The target is a STAS domain-containing protein from Micromonosporaceae.

Target sequence: MSAVQVEVTGELDLATAPALLEQVRTTLAGRPDAIVLDLTGVTFCDSSGINALVDAHTLAGAGGTTLRVTNPQRITRRALEITGVLPLLTGA

Starting nanobody, numbered sequentially along the chain: EVQLVESGGGLVQAGGSLRLSCVASGITIDDRLLAWYRQPPGNERDWVATIVRKLTLYADSVKGRFTVSRDNAKNTLYLQMNSLEPEDTATYYCWDANAKIWGQGTLVTVSS

A model of the two together, with the target as the first chain:
Amino acid sequence: MSAVQVEVTGELDLATAPALLEQVRTTLAGRPDAIVLDLTGVTFCDSSGINALVDAHTLAGAGGTTLRVTNPQRITRRALEITGVLPLLTGA
Amino acid sequence: EVQLVESGGGLVQAGGSLRLSCVASGITIDDRLLAWYRQPPGNERDWVATIVRKLTLYADSVKGRFTVSRDNAKNTLYLQMNSLEPEDTATYYCWDANAKIWGQGTLVTVSS
């Protein structure tokens, strides 16, 4: 079982979503069993950021890779909680 | 200006069904993160369901009974509520994550 940890830093928004998805796509080329996005360094997440995380989760799952997130900080955690997306992304 | 207007609430007996509508104006709902919440009498607002992209997510308490959907042509978000229970009694609100706007709410009362 292989898992790849990917550090995500800065803002998750409309401007940064393509870079996140490209990073995930590049990681998927290695055909890992799992990707873990470490959100410790994420300082902002709006609805476009949440969309990007959902897109990443869908993309990974289509190829059989489990994508999860860890360490969402206060603002990001709340955005994911109030939208119901957090359980999807944490595997709960 | 962005507005969300809920409708479809009312009194229904346990086991019954209702469909709630949330009509949006000032935005198009296509590809937006939209959600339903409910506020039971004397309690805080609880998350019910979310639609984001083509994905639908549900609180455990409503999973299998409620269905969220959207009709882009009518710019309307729906919540189909089946097998209603008295515990589903609440004011139901739609919410748009992009604009961070709530509707005014529609009251659903489920009698035993």

All structures and outcomes here come from computational modelling, not measurement, and real binding may differ.

## Trial 1

With the starting nanobody as the baseline, what does R53K in CDR2 do?

Prediction: It is expected to hurt and is not kept. Arg53 rests against target Asn51 and forms a salt bridge with target Asp55, whereas the lysine variant cannot be placed reliably. Positive charge alone seems insufficient, perhaps because arginine's broad guanidinium group offers more reach and hydrogen bonding.

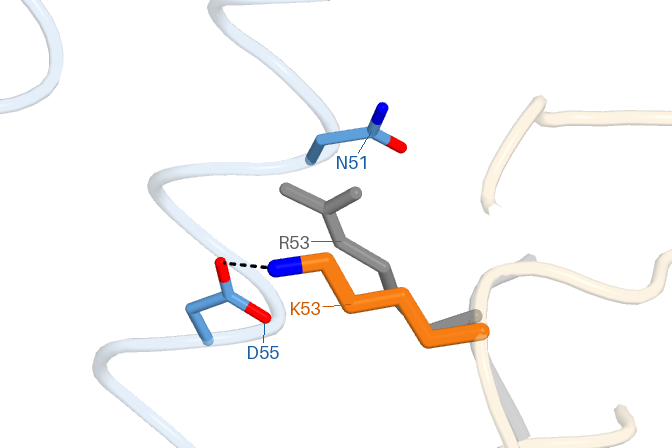
R53K beside target Asn51 and Asp55, with the old side chain gray, the new one orange and target residues blue. Throughout, dashed lines are the polar contacts of just the one model drawn; the text follows the consensus of the predictions, so the two can differ.

## Trial 2

How does the CDR2 pair V52W/R53Y fare?

Prediction: This variant is expected to be a much weaker binder, so the baseline stands. Val52 touches target Val54 and Arg53 pairs with target Asp55, but with both replaced by aromatics, no dependable binding mode emerges. Crowding, the lost charge or both could be responsible.

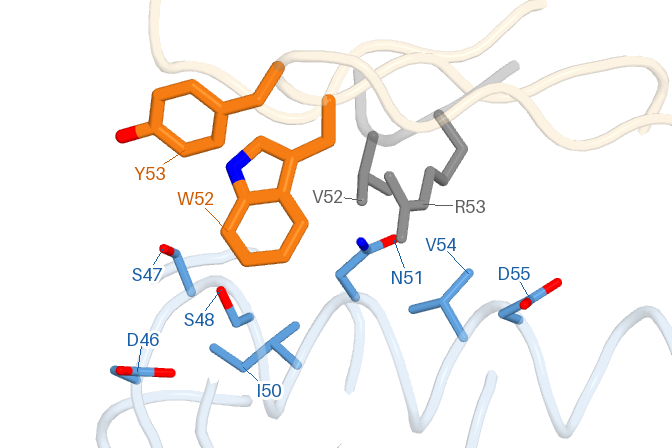
V52W/R53Y with nearby target residues, including Ile50, Asn51, Val54 and Asp55.

## Trial 3

What follows from L57N in CDR2?

Prediction: The mutation is predicted to be severely damaging and is dropped. Leu57 makes a hydrophobic contact with target Val85, while the asparagine variant's placement is uncertain. A shorter, polar side chain probably covers this nonpolar spot poorly.

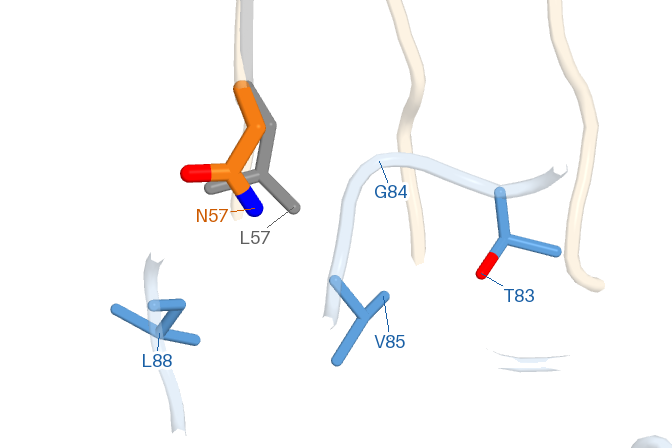
L57N overlaid on the baseline's pose, near target Thr83, Gly84, Val85 and Leu88.

## Trial 4

Does A97L in CDR3 make a difference?

Prediction: It is predicted to be tolerated, with no clear gain, and Ala97 stays. Alanine only grazes target Ser47, and leucine presses against it. Meanwhile, binder Thr50 gains packing against target Thr83 and binder Trp95 loses it, so the changes may cancel.

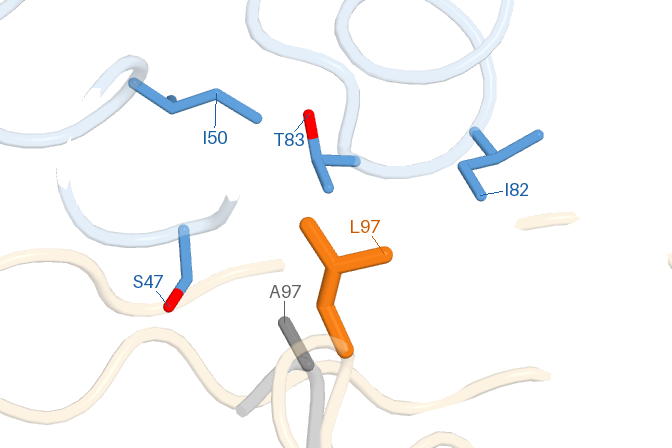
A97L among target Ser47, Ile50, Ile82 and Thr83.

## Trial 5

What is the effect of V52I in CDR2?

Prediction: Binding is expected to stay about the same, and the baseline is unchanged. Isoleucine keeps valine's contact with target Val54 and also reaches target Ile50 and Asn51, but binder Trp95 loses touch with target Ile82. The extra methylene apparently fits without adding much.

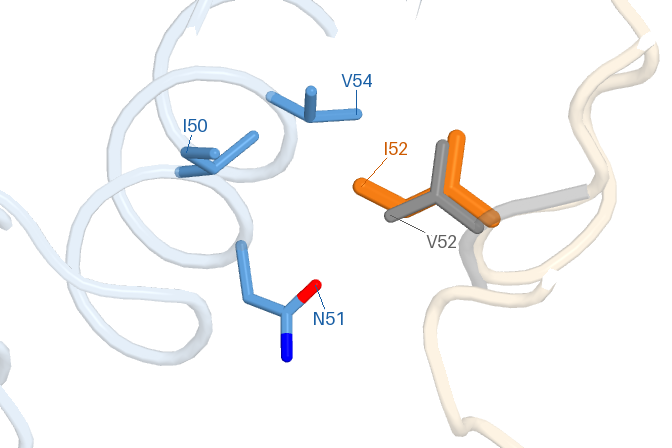
V52I next to target Ile50, Asn51 and Val54.

## Trial 6

How does L57K in CDR2 compare with the baseline?

Prediction: It is expected to hurt badly, and Leu57 is retained. With lysine replacing the leucine that lies against target Val85, the model finds no trustworthy arrangement. Together with L57N, this suggests that the site needs a hydrophobic partner.

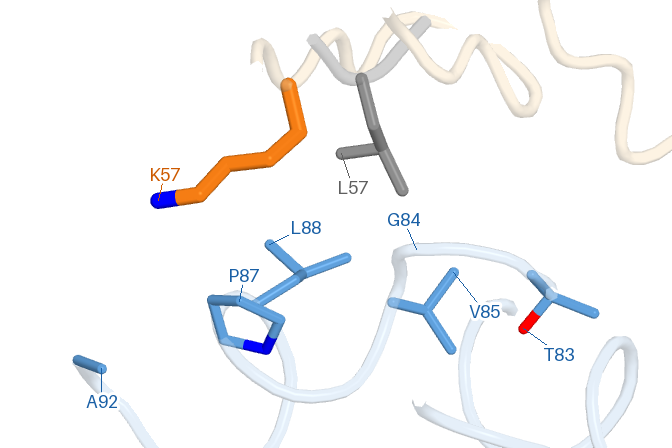
L57K and surrounding target residues, including Gly84, Val85, Pro87 and Leu88.

## Trial 7

What happens with K100G in CDR3?

Prediction: K100G is predicted to be advantageous and joins the baseline. Neither lysine nor glycine contacts the target consistently. Elsewhere, binder Leu55 meets target Val54, while binder Trp47 loses its packing on target Thr83. The contacts give no clear explanation, though the loop may settle differently.

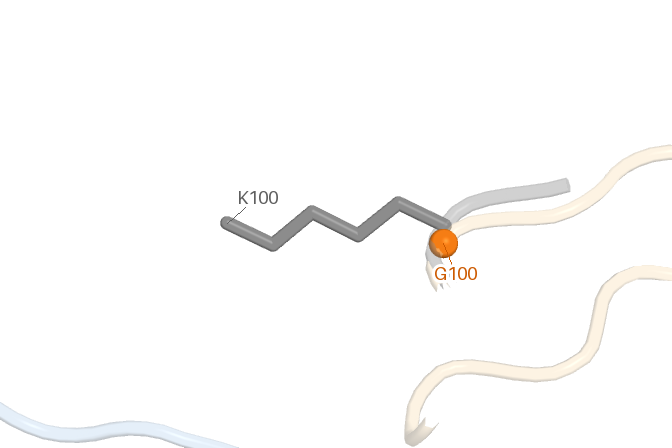
K100G, with no target residue near enough to draw.

## Trial 8

What does V52T do in CDR2?

Prediction: It is expected to help and is carried forward. Where valine sits against target Val54, threonine only brushes Val54 and Asn51. However, the backbones of binder Asp31 and Arg53 now hydrogen-bond to target Asn51, and binder Trp47 regains target Thr83. A valine-shaped residue with a hydroxyl may better suit this partly polar surface.

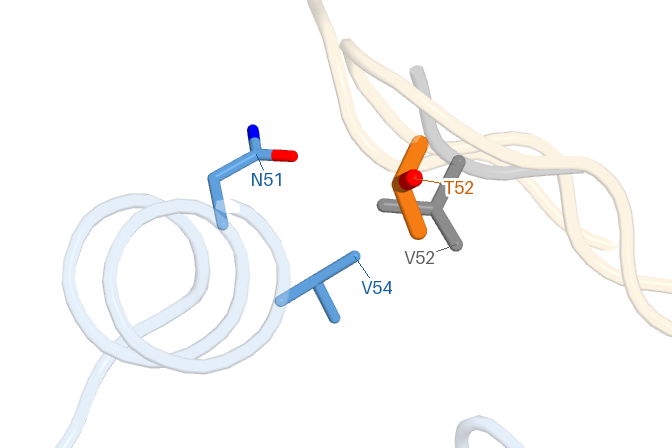
V52T alongside target Asn51 and Val54.

## Trial 9

How does K54R in CDR2 affect the design?

Prediction: The variant is expected to be a weaker binder and is set aside. Lys54 lies against target Asp55. Arginine keeps that contact, adds a salt bridge to Asp55 and reaches target Thr58. These apparent gains leave the outcome unexplained, although Asp55 already has a partner in binder Arg53.

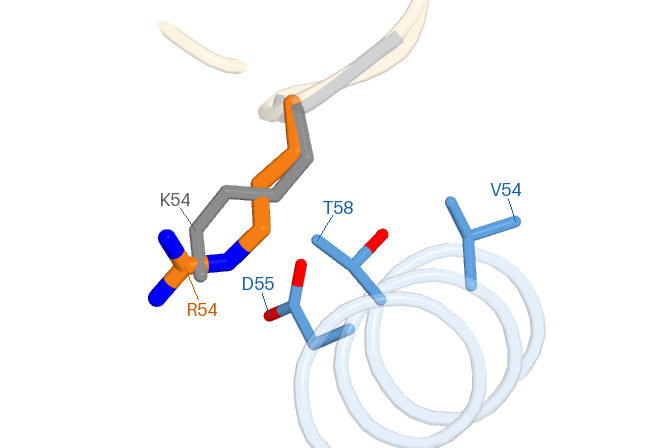
K54R near target Val54, Asp55 and Thr58.

## Trial 10

What comes of A97G in CDR3?

Prediction: It is predicted to be highly advantageous and enters the baseline. Alanine's glancing contact with target Ser47 gives way to a hydrogen bond from the glycine backbone, while binder Asn98 loses its own bond to that serine. Glycine's flexibility and lack of a side chain may let the loop approach more comfortably.

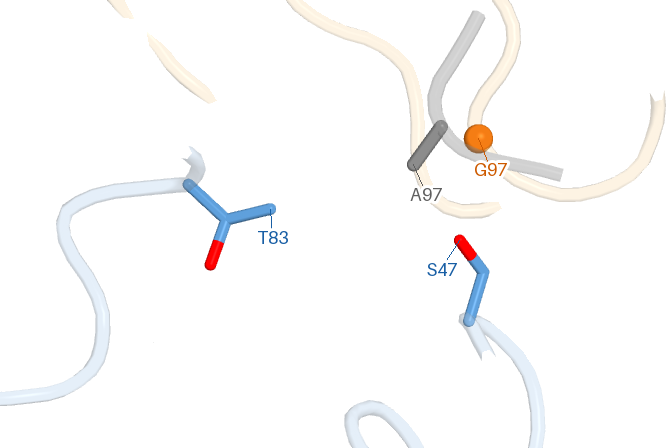
A97G with target Ser47 and Thr83.

## Trial 11

What does R53Y in CDR2 do by itself?

Prediction: It is expected to hurt severely, so Arg53 remains. In the baseline, arginine lies along target Asn51 and Asp55, bonding to the first through its backbone and forming a salt bridge with the second. The tyrosine variant has no reliable docking position, plausibly because a neutral ring cannot replace that charge pairing.

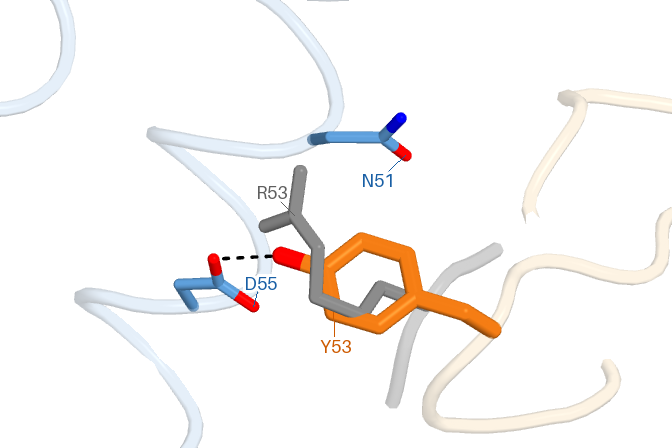
R53Y by target Asn51 and Asp55.

## Trial 12

How does D31G/A99S, spanning CDR1 and CDR3, fare?

Prediction: The pair is expected to help, and both mutations are kept. Gly31 preserves aspartate's backbone hydrogen bond to target Asn51, which needs no side chain. Neither alanine nor serine at binder position 99 holds a lasting contact, but neighboring Asn98 gains a backbone bond to target Ser47. Neither mutation can be credited separately.

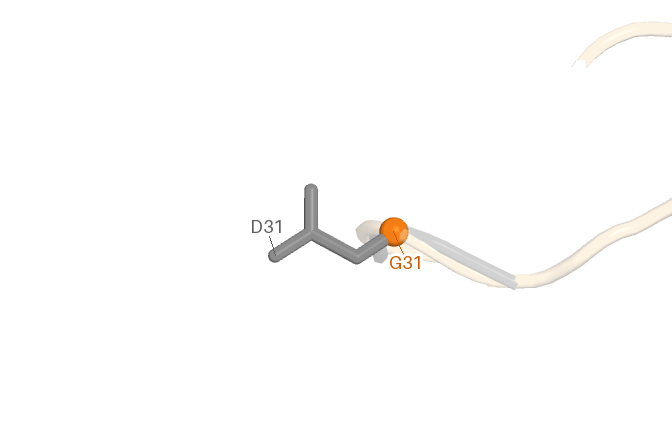
D31G, with no target residue within drawing range.

## Trial 13

What is the effect of L33I/G97S, in CDR1 and CDR3?

Prediction: The combination is predicted to be damaging and is discarded. Ile33 keeps leucine's contacts with target Ser47 and Ile50 and adds Asn51 and Thr83. Gly97 by now only skims target Ser47, and serine skims both Ser47 and Thr83. Binder Thr50 gains packing on target Thr83, but binder Trp47, Thr52 and Lys54 lose it on target Thr83, Val54 and Thr58, respectively. Either mutation could be unsettling the fit.

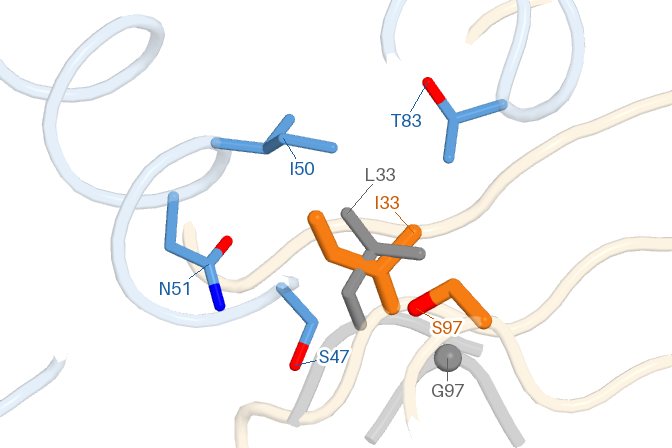
L33I/G97S among target Ser47, Ile50, Asn51 and Thr83.

## Trial 14

What follows from W95V in CDR3?

Prediction: A much weaker binder is expected, and Trp95 stays. Tryptophan covers target Thr83, whereas valine touches target Ile82 instead. Binder Leu33 and Tyr37 pick up contacts, but binder Trp47 loses packing on target Thr83, Lys54 leaves target Thr58, and Asn98 loses its backbone bond to target Ser47. The large ring probably fills space that valine cannot.

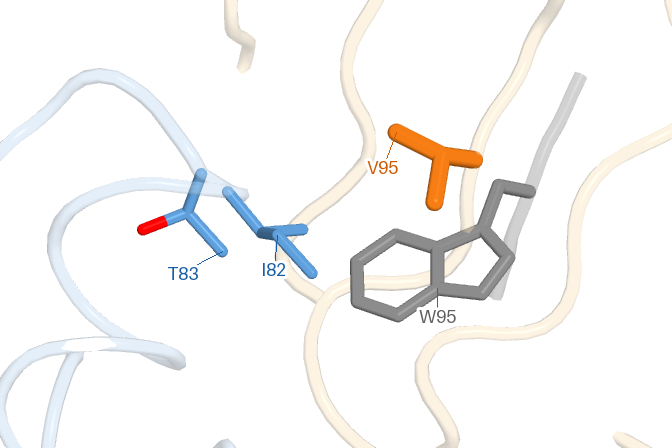
W95V beside target Ile82 and Thr83.

## Trial 15

What happens with T52Y in CDR2?

Prediction: It is predicted to be very damaging and is not adopted. Threonine contacts target Val54, while tyrosine spreads across target Asn51, Val54 and Asp55 and hydrogen-bonds to Asp55. The nanobody shifts, losing the backbone bonds from its Gly31 and Arg53 to target Asn51 and the contact of its Leu33 with target Ile50. The ring seems too bulky for the original fit.

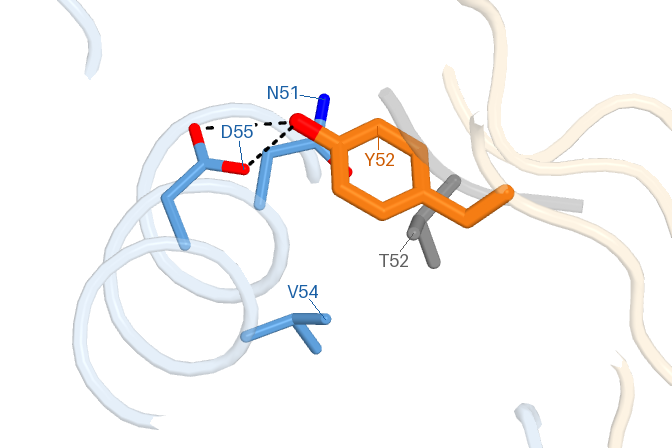
T52Y with target Asn51, Val54 and Asp55.

## Trial 16

How does the CDR2 pair T52S/L55P compare with the baseline?

Prediction: It is expected to hurt greatly, leaving the baseline unchanged. Thr52 and Leu55 both touch target Val54, and Leu55 also reaches target Leu88. The variant cannot be positioned with any certainty. Both mutations remove nonpolar surface and proline may distort the loop, but their effects cannot be separated.

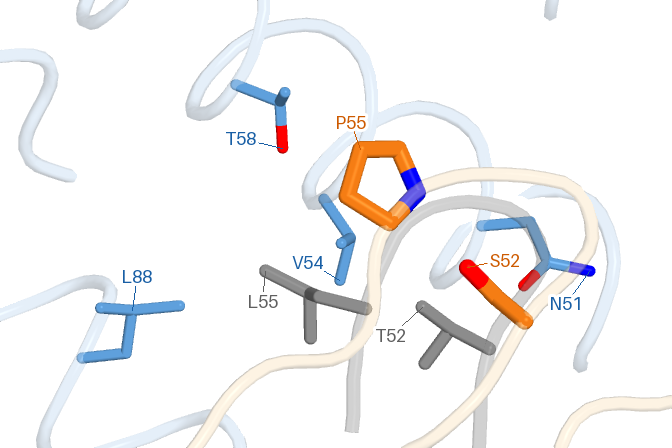
T52S/L55P near target Asn51, Val54, Thr58 and Leu88.

## Trial 17

What does G97I do in CDR3?

Prediction: Binding is expected to weaken, so Gly97 is retained. Glycine scarcely reaches target Ser47, while isoleucine contacts target Ser47, Ala79 and Ile82. Binder Asn98 trades its backbone bond to Ser47 for other contacts with that serine, Trp95 loses target Thr83, and Lys54 loses target Thr58. The added bulk may displace more useful contacts.

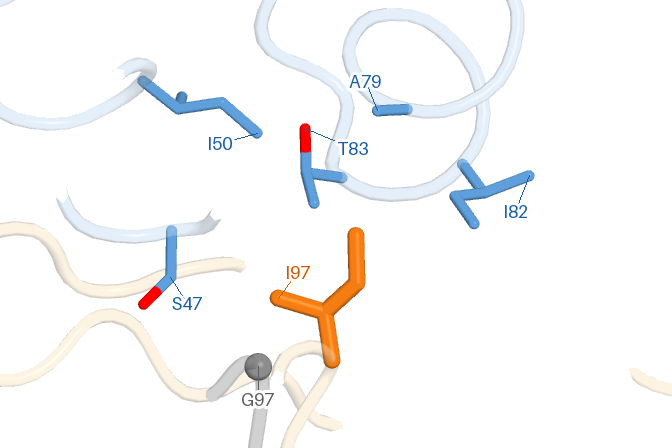
G97I among target Ser47, Ile50, Ala79, Ile82 and Thr83.

## The resulting design

The best design is the baseline from trial 12, carrying D31G/V52T/A97G/A99S/K100G. It has a confidently modelled interface and is expected to be a much stronger binder than the starting nanobody.

Final sequence: EVQLVESGGGLVQAGGSLRLSCVASGITIDGRLLAWYRQPPGNERDWVATITRKLTLYADSVKGRFTVSRDNAKNTLYLQMNSLEPEDTATYYCWDGNSGIWGQGTLVTVSS

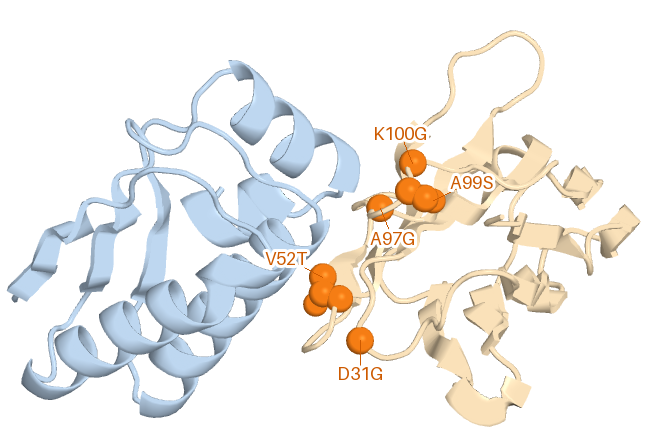
The whole final complex, with the target pale blue, the binder pale orange and side chains that differ from the start as orange spheres.

## What this target wants

The predictions favor arginine at binder position 53 for target Asp55, hydrophobic leucine at 57 for target Val85, and a large tryptophan at 95 for target Thr83. Binder Leu33 covers target Ser47 and Ile50, Leu55 covers target Val54 and Leu88, and binder Tyr37, Trp47 and Thr50 hydrogen-bond to the target backbone at Ile82 or Thr83, though none of these is mutated on its own.

Elsewhere the predictions favor compact residues: threonine at binder position 52 beside target Val54, and glycine at 97 and 100. These may ease the fit that lets the binder backbone bond to target Asn51 and Ser47.

On the binder, the predictions argue against aromatics at 52 or 53, lysine at 53, arginine in place of Lys54, polar or charged residues at 57, a small side chain at 95, and bulk in place of Gly97. Extra contacts at a mutated position do not by themselves improve predicted binding, especially when established ones are lost.